Recognition of p2-like prophage tail protein X by an antibody Fv

The target was p2-like prophage tail protein X from Novispirillaceae.

Target sequence: MRTYAVDQDGIRLDRVVLDAYGTLAGAYEAVIEANPGLAGRIQALMAGDVVNLPSLPNPVQGAALPQRLFD

Starting heavy (HC) and light (LC) chains, each numbered sequentially: VH: QVQLQETGGGLVQPGASMKLSCKASGFTISDYNIYWVRQRPGQGLEWVAWILKVNDQTDYNDKVKGRATITRDTSSNTAYLQMSSLTSEDTAVYYCARLHYALDYWGQGTTVTVSS VL: DIVLTQTPLTLPVSPGQRATISCRASQSLLQFDINFLQWYQQKPGQPPKLLVYWATKLASGVPARFSGSGSGTDFTLTIHPVEPEDFATYFCQQGLTLHYTFGGGTKLEIK

Computed backbone of the complex, before any changes:
């Protein structure tokens, strides 16, 4: 699982998610679930916090995950 | 300096396959999310596929789902788009672009022409 | 999919004047105080070039005569004053989800 190490106090979790995934929809919730120890600090992370970055669990609205790639 | 360069376009027959390459320089390709975006002649822009830096997760536009694969190779610093069962609807300029808050760097594009 | 409607399709202006291009989204692009709306410029034979991201922020190296405004569903790109090198096609793009969609484009033409 990819991680992000917070390097200064006051970093917002939603910005970490946005930088990693390029979106907040669905990704923000997935990251919260993968980081239960950060729930009380999501608006102001602390230097030394490690944010786990999971794969996105759900497809974006209007598209399904591919069931086959070729042939 | 950040650059992306697409290759692999050309004239192809209907029903054929193609593999496009996107060579990155000035940054490590696995550190960024990468998009393929295409533009049909005289038309607007349409996303085709993306690959995330997080776990190489991918997704595809419904128009290419099931016949497209996006991959990347860190050792060659290159992303790829492979598509099969090509039709005239796939005739376009294909761009790769880097995502950092927005599509901030684009390649020059490679043209794929599917003969009618 | 989120539909982006640009108006006008063609905008004739003279150099030195103000150009205003509109983009309307089929749903709000505002999430967590960010409007996920970008503007790109494209000249013939060239790739798109990022001008504005998150509705109002200028990309690196973009001249100050470009500005973005708007929120929610209604967005505007303004060019003032228009310079000869600005005659091109402009696209808005939504980034609310990773399934990006683009407006149909506005061609800025010399009057």
């Amino acid at each position: 699982m990819r991680t992000y190490a917070v390097d200064q106090d006051g970093i917002r979790l939603d910005r970490v998610v946005l930088d990693a995934y390029g979106t907040l929809a669905g990704a923000y919730e997935a990251v919260i679930e993968a980081n239960p120890g950060l729930a009380g600090r999501i608006q102001a992370l602390m230097a030394g916090d490690v944010v786990n970055l999971p794969s996105l669990p759900n497809p974006v609205q209007g598209a399904a995950l591919p069931q086959r790639l070729f042939d | 300096q950040v650059q992306l360069q697409e290759t692999g376009g050309g004239l192809v027959q209907p029903g054929a396959s193609m593999k496009l390459s996107c060579k990155a320089s000035g940054f490590t390709i696995s550190d960024y999310n990468i998009y393929w975006v295409r533009q049909r002649p005289g038309q607007g822009l349409e996303w085709v596929a993306w690959i995330l830096k997080v776990n190489d997760q991918t997704d595809y536009n419904d128009k290419v789902k099931g016949r497209a694969t996006i991959t990347r190779d860190t050792s060659s610093n290159t992303a790829y788009l492979q598509m099969s069962s090509l039709t005239s609807e796939d005739t376009a300029v294909y761009y790769c672009a880097r995502l950092h808050y927005a599509l901030d760097y684009w390649g020059q594009g490679t043209t794929v022409t599917v003969s009618s | 999919d989120i539909v982006l409607t640009q108006t006008p399709l063609t905008l004739p202006v003279s150099p030195g004047q103000r150009a205003t291009i509109s983009c309307r989204a089929s749903q709000s692009l505002l999430q967590f105080d960010i409007n996920f709306l970008q503007w790109y410029q494209q000249k013939p034979g060239q790739p798109p070039k990022l001008l504005v991201y998150w509705a109002t922020k200028l990309a690196s190296g973009v001249p100050a005569r470009f500005s973005g405004s708007g929120s929610g569903t209604d967005f505007t790109l303004t060019i003032h004053p228009v310079e000869p090198e600005d005659f091109a096609t402009y696209f808005c793009q939504q980034g609310l989800t990773l399934h990006y969609t683009f407006g149909g484009g506005t061609k800025l033409e010399i009057k």

All structures and binding changes described here were predicted by computer, and none was measured experimentally.

The first mutant combined HC N33V and HC H100R. HC N33 had hydrogen-bonded to the backbone of target A20 and Y21, and HC H100 to target D19. The predicted effect was strongly negative, and the complex could not be modelled reliably. Valine's side chain cannot form hydrogen bonds, which may have mattered, although the longer arginine could also have fitted poorly.

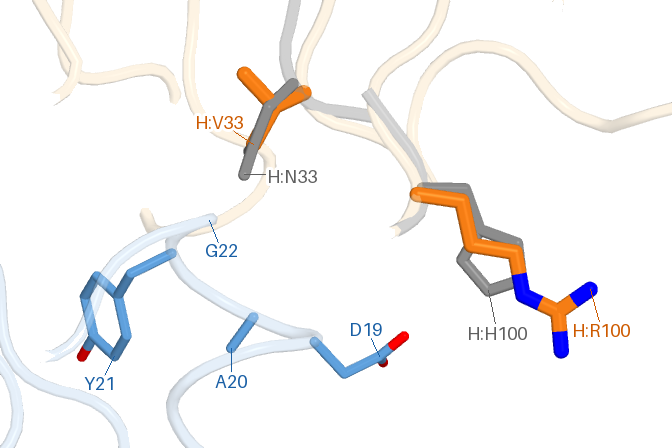
HC N33V and H100R near target D19, A20, Y21 and G22, with old side chains in gray, new ones in orange and target residues in blue. Here and below, any dashes link polar atoms that lie close in one sampled model; the text counts only contacts that most of the models share.

HC D59Y and HC Y101F were next introduced into the starting design, where HC D59 had no stable contact and HC Y101 rested against target L18 and D19. The pair was predicted to impair binding. Without a dependable structure, the added bulk at one position could not be distinguished from the lost hydroxyl at the other.

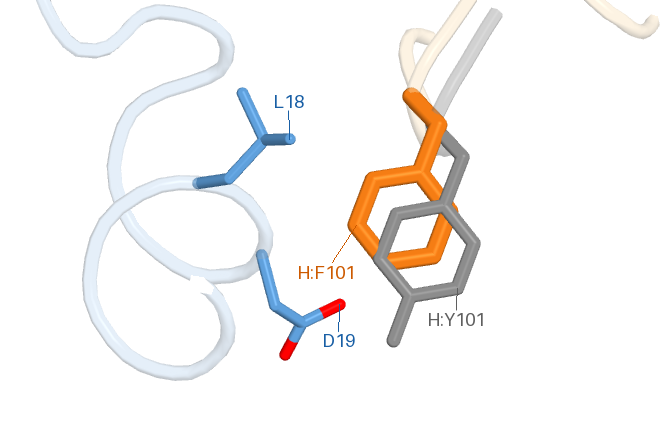
HC Y101F beside target L18 and D19.

HC H100Y replaced the histidine bonded to target D19, while LC H99N and LC Y100V altered residues that only grazed target Q61 and G22, respectively. The predicted effect was negative. The mutant's placement on the target was uncertain, leaving the cause unresolved.

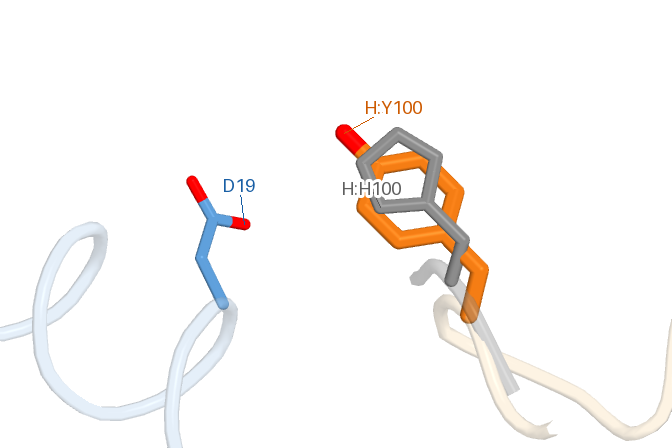
HC H100Y beside target D19.

LC Q31D was paired with LC Y100F. The glutamine had lightly touched target L24 and A25, and the tyrosine target G22. This mutant was predicted to improve binding and became the current lead. LC D31 formed a salt bridge with target R68, a plausible source of the gain, while LC F100 had no stable contact.

The antibody also shifted. LC F32 reached target D14, and HC Y101 hydrogen-bonded to target D19. In exchange, HC K53 and HC H100 lost their salt bridge and hydrogen bond, respectively, to target D19, and HC N33 released target A20. Neither mutation could be credited alone.

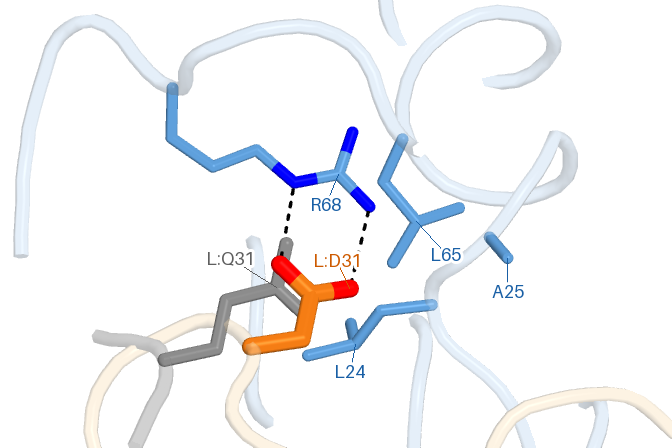
LC Q31D among target L24, A25, L65 and R68.

In this new lead, HC Y101H changed the tyrosine bonded to target D19, and LC G95D changed a glycine at the edge of target G22 and T23. Together they were predicted to impair binding severely. The histidine made no lasting contact, and the aspartate remained marginal. Losing the bond may have contributed, as may forcing a charged side chain into a place that had held none.

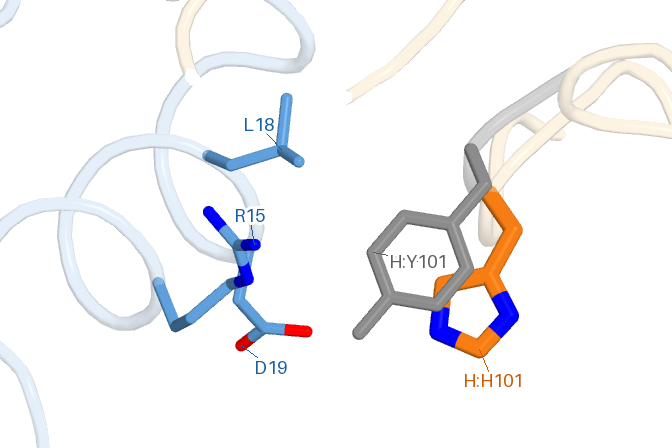
HC Y101H near target R15, L18 and D19.

Another mutant carried HC H100D, LC D33N and LC T97N. HC H100 no longer engaged the target, LC D33 brushed target R12, and LC T97 skimmed target T23, A25 and V60 to G62. The predicted effect was large and negative, with no trustworthy model of the complex. The weak original contacts did little to explain it.

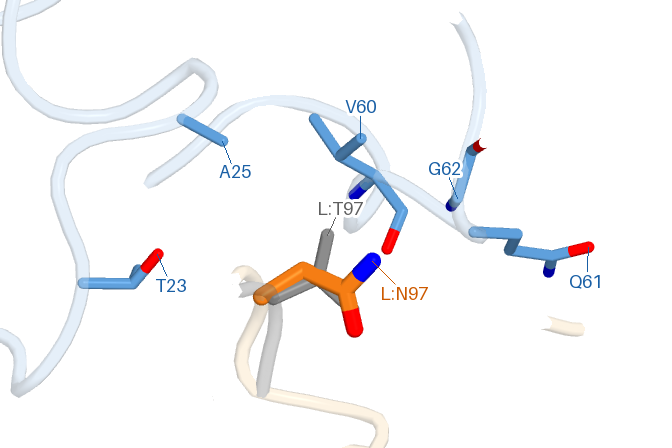
LC T97N, overlaid on the earlier design's pose, near target T23, A25, V60, Q61 and G62.

LC F32L, LC D33Y and LC F36I all fell in the first light-chain loop. LC F32 had lain against target D14, L24, Y28 and R68, LC F36 against target L18 and L24, and LC D33 had just reached target R12. Binding was predicted to be greatly impaired, and no reliable arrangement emerged. The smaller aliphatic side chains may have covered the patch around target L24 less well than the rings, though the new tyrosine could share the blame.

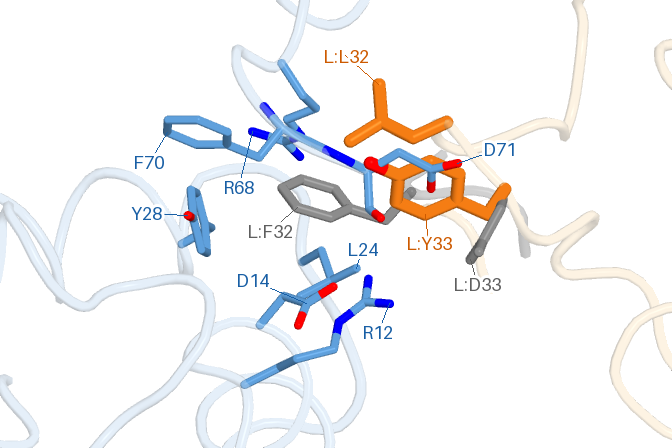
LC F32L and D33Y, overlaid on the earlier design's pose, near target R12, D14, L24, Y28 and R68.

LC L96Y was tested alone. The leucine had touched target L65 and hydrogen-bonded through its own backbone to target T23. The predicted effect was positive, making this mutant the current lead. The tyrosine preserved the backbone bond and settled against target A25. LC D31 gained a hydrogen bond to the backbone of that alanine, while LC L98 lost contact with target G22. The broader ring probably covered this surface better.

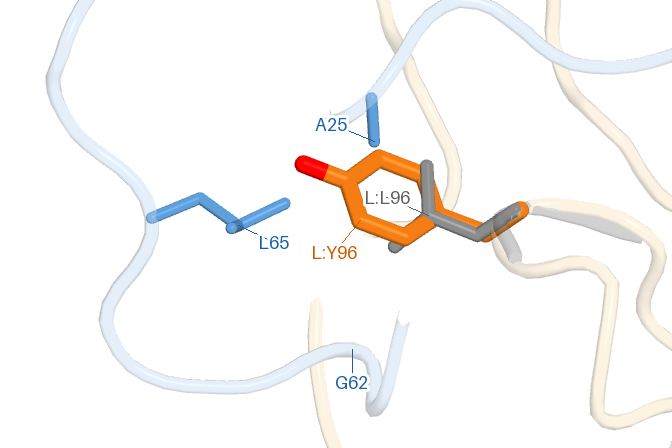
LC L96Y with target A25, G62 and L65.

HC H100N, HC Y101P and LC K57N followed. Of the original residues, only HC Y101 made a steady contact, by then with target L18. The combination was predicted to improve binding, and all three mutations passed into the current lead. None of the new residues held the target, although HC N55 gained a hydrogen bond to the backbone of target L53. The benefit was presumably indirect, perhaps through proline restricting the third heavy-chain loop. A tyrosine at HC 101 was evidently dispensable in this setting.

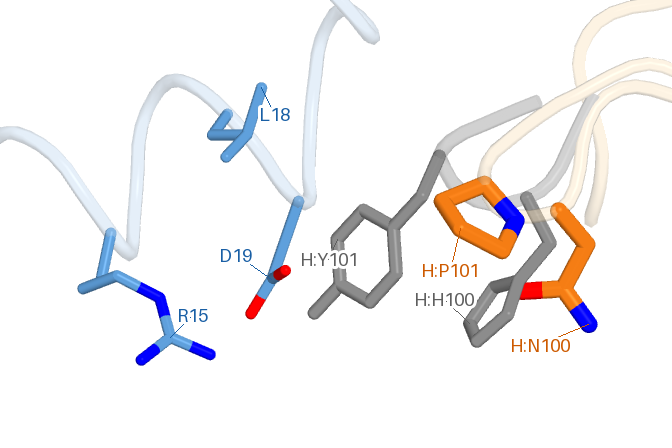
HC Y101P and H100N near target R15, L18 and D19.

Two reversions, HC P101Y and LC Y96L, were combined with LC F100P. Only LC Y96 had engaged the target, at T23, A25 and L65. A strongly negative effect was predicted. The leucine kept just the backbone bond to target T23, and the other two residues made no stable contact. New contacts with target R15, A20 and G22 appeared elsewhere, but HC N55 lost target L53 and LC H99 lost target V60. The result was consistent with the value of tyrosine at LC 96, without isolating it.

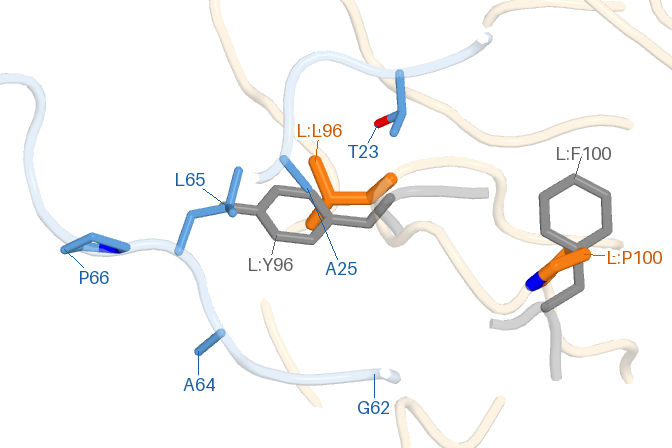
LC Y96L and F100P near target T23, A25, G62 and L65.

HC N33H, HC L52M and LC F36Y were then made together. HC N33 had bonded to the backbone of target Y21, HC L52 had grazed target Y21 and L56, and LC F36 had contacted target L18 and L24. The mutant was predicted to impair binding substantially. The histidine kept the bond, and both it and the methionine pressed against target Y21. However, LC Y36 lost target L24, and HC N55 lost its bond to the backbone of target R2. The added hydroxyl may have suited the leucine patch poorly.

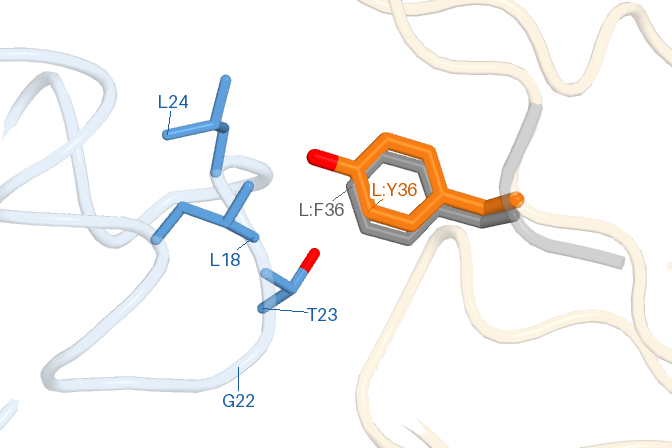
LC F36Y among target L18, G22, T23 and L24.

The next mutant contained HC Q57N, HC D59E and LC I34L. HC Q57 had lain along target S55 and L56, bonding to the latter's backbone. HC D59 had come to rest on target P59, and LC I34 barely reached target L18. Conservative as these mutations were, their predicted effect was negative. The asparagine kept the hydrogen bond but no longer nestled against target L56, and the leucine stayed peripheral. Target P59 lost both HC 59 and HC W50, and target V60 lost LC H99, suggesting that side-chain length mattered along this stretch.

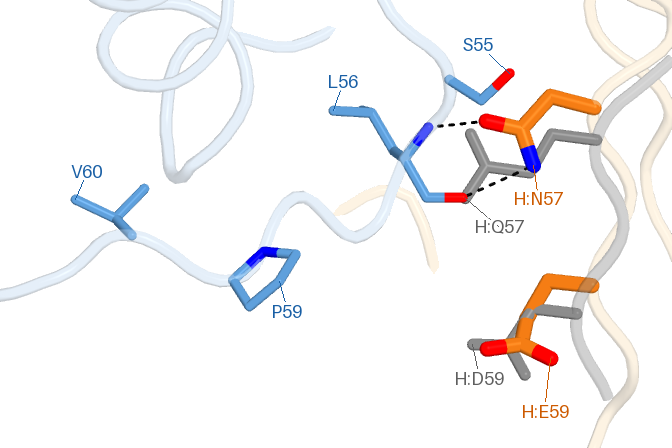
HC Q57N and D59E beside target S55, L56, P59 and V60.

HC V54W, HC Q57I and LC H99Y altered the valine seated among target A20, Y21 and L53, the glutamine bonded to target L56, and the histidine touching target V60. They were predicted to impair binding sharply, and the complex could not be placed with confidence. Tryptophan may have been too large for the valine's site, and isoleucine could not supply the glutamine's hydrogen bond.

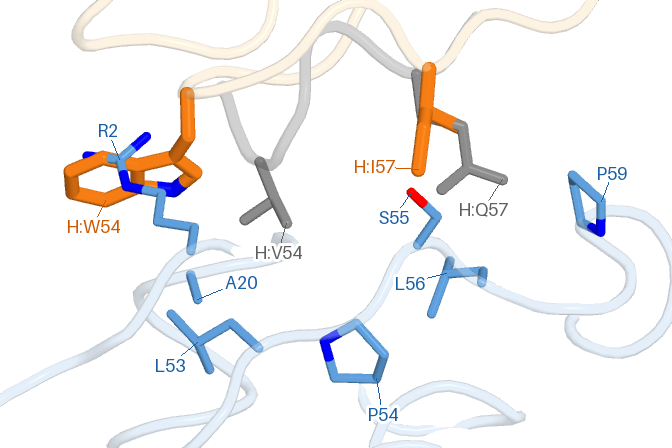
HC V54W and Q57I, overlaid on the earlier design's pose, near target A20, L53, S55 and L56.

LC D31Y, LC Y96P and LC H99N replaced, in order, the partner of target R68, the ring against target A25 and L65, and the contact with target V60. The predicted effect was heavily negative. LC Y31 touched target A25, LC P96 retained only the backbone bond to target T23, and LC N99 merely brushed target G62. LC F32 also lost target R68. A new salt bridge from LC D33 to target R15 apparently could not offset these losses.

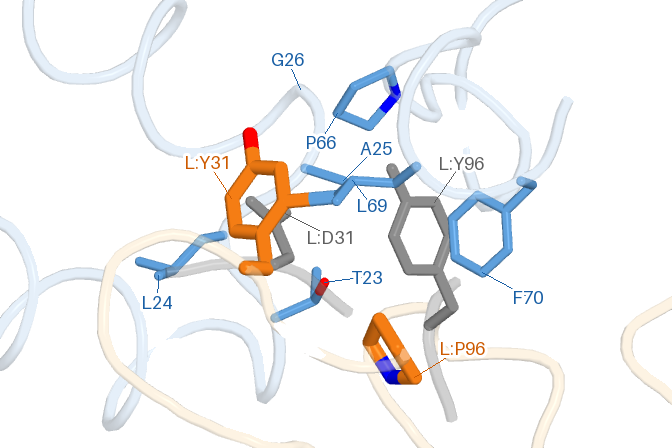
LC D31Y and Y96P near target T23, L24, A25 and P66.

LC F36V shrank the residue covering target L18 and L24, while LC L98F enlarged the one against target T23. For this pair the model predicted a large negative effect and gave no dependable structure. A gap at the first site or crowding at the second could have been responsible.

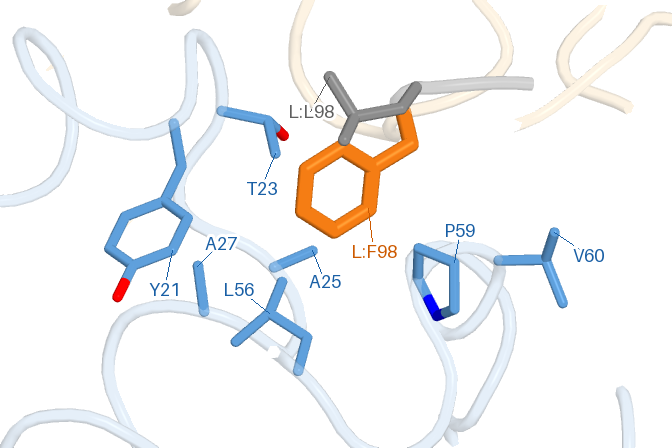
LC L98F near target Y21, T23, L56 and V60.

HC Q57L changed only the glutamine that ran along target S55 and L56 and bonded to the L56 backbone. On its own, it was predicted to impair binding greatly. Leucine still touched target S55 but lost L56 and the hydrogen bond. HC N55 also lost its bonds to the backbone of target R2 and L53, and HC W50 left target P59. The amide thus seemed to anchor the whole second heavy-chain loop, consistent with the milder loss in the mutant carrying asparagine here.

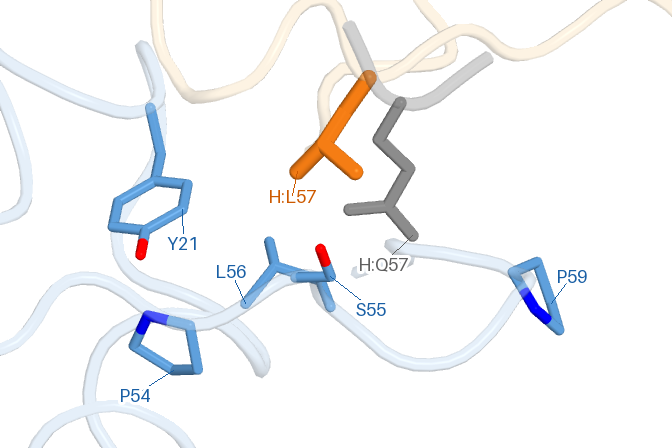
HC Q57L beside target S55, L56 and P59.

HC D59N, LC D31W and LC T97R replaced residues that had, respectively, contacted target P59, paired with target R68, and skimmed target T23 and G62. The predicted effect was strongly negative. The tryptophan spread over target L24, A25, E29, A64 and L65, but the asparagine left target P59 and the arginine stayed marginal. LC F32 lost target R68, and HC N55 lost target L53. LC D33 paired with target R12 but came close to the like-charged target D14. As with tyrosine at LC 31, added surface seemed a poor exchange for the salt bridge, though neither was tested alone.

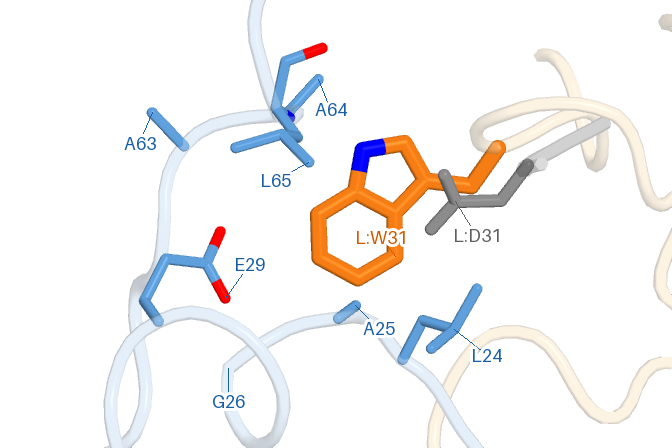
LC D31W among target L24, A25, E29, A64 and L65.

The best design overall carried HC H100N and Y101P with LC Q31D, K57N, L96Y and Y100F. It was predicted to bind far better than the starting antibody, with moderate confidence in the modelled interface.

Its sequence was: VH: QVQLQETGGGLVQPGASMKLSCKASGFTISDYNIYWVRQRPGQGLEWVAWILKVNDQTDYNDKVKGRATITRDTSSNTAYLQMSSLTSEDTAVYYCARLNPALDYWGQGTTVTVSS VL: DIVLTQTPLTLPVSPGQRATISCRASQSLLDFDINFLQWYQQKPGQPPKLLVYWATNLASGVPARFSGSGSGTDFTLTIHPVEPEDFATYFCQQGYTLHFTFGGGTKLEIK

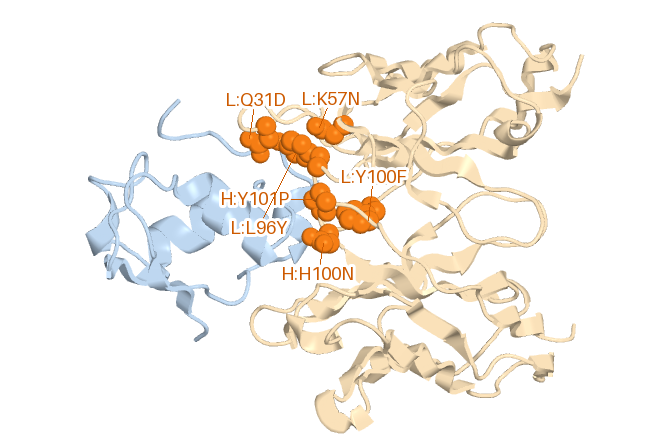
The whole final complex, with the target in pale blue, the antibody in pale orange and side chains that differ from the start as orange spheres.

On the heavy chain, the predictions favored polar side chains able to bond to the target's backbone: HC N33 to Y21, HC N55 to R2 and L53, and HC Q57 to L56. HC K53 added bonds to target R2 and D19, the compact HC V54 fitted among target A20, Y21 and L53, and HC W50 and D59 met target P59.

On the light chain, they favored an acid at LC 31 facing target R68, and aromatic rings at LC F32, F36 and W54 over the patch formed by target L18, L24 and Y28. Tyrosine at LC 96 covered target A25 and L65, with LC L98 and H99 against target T23 and V60. The third heavy-chain loop needed no steady contact.

The clearest change to avoid was a hydrophobic replacement for HC Q57. Mutants that shrank the light-chain rings, enlarged HC V54 or traded the acid at LC 31 for bulk also fared poorly in the predictions, although always alongside other mutations.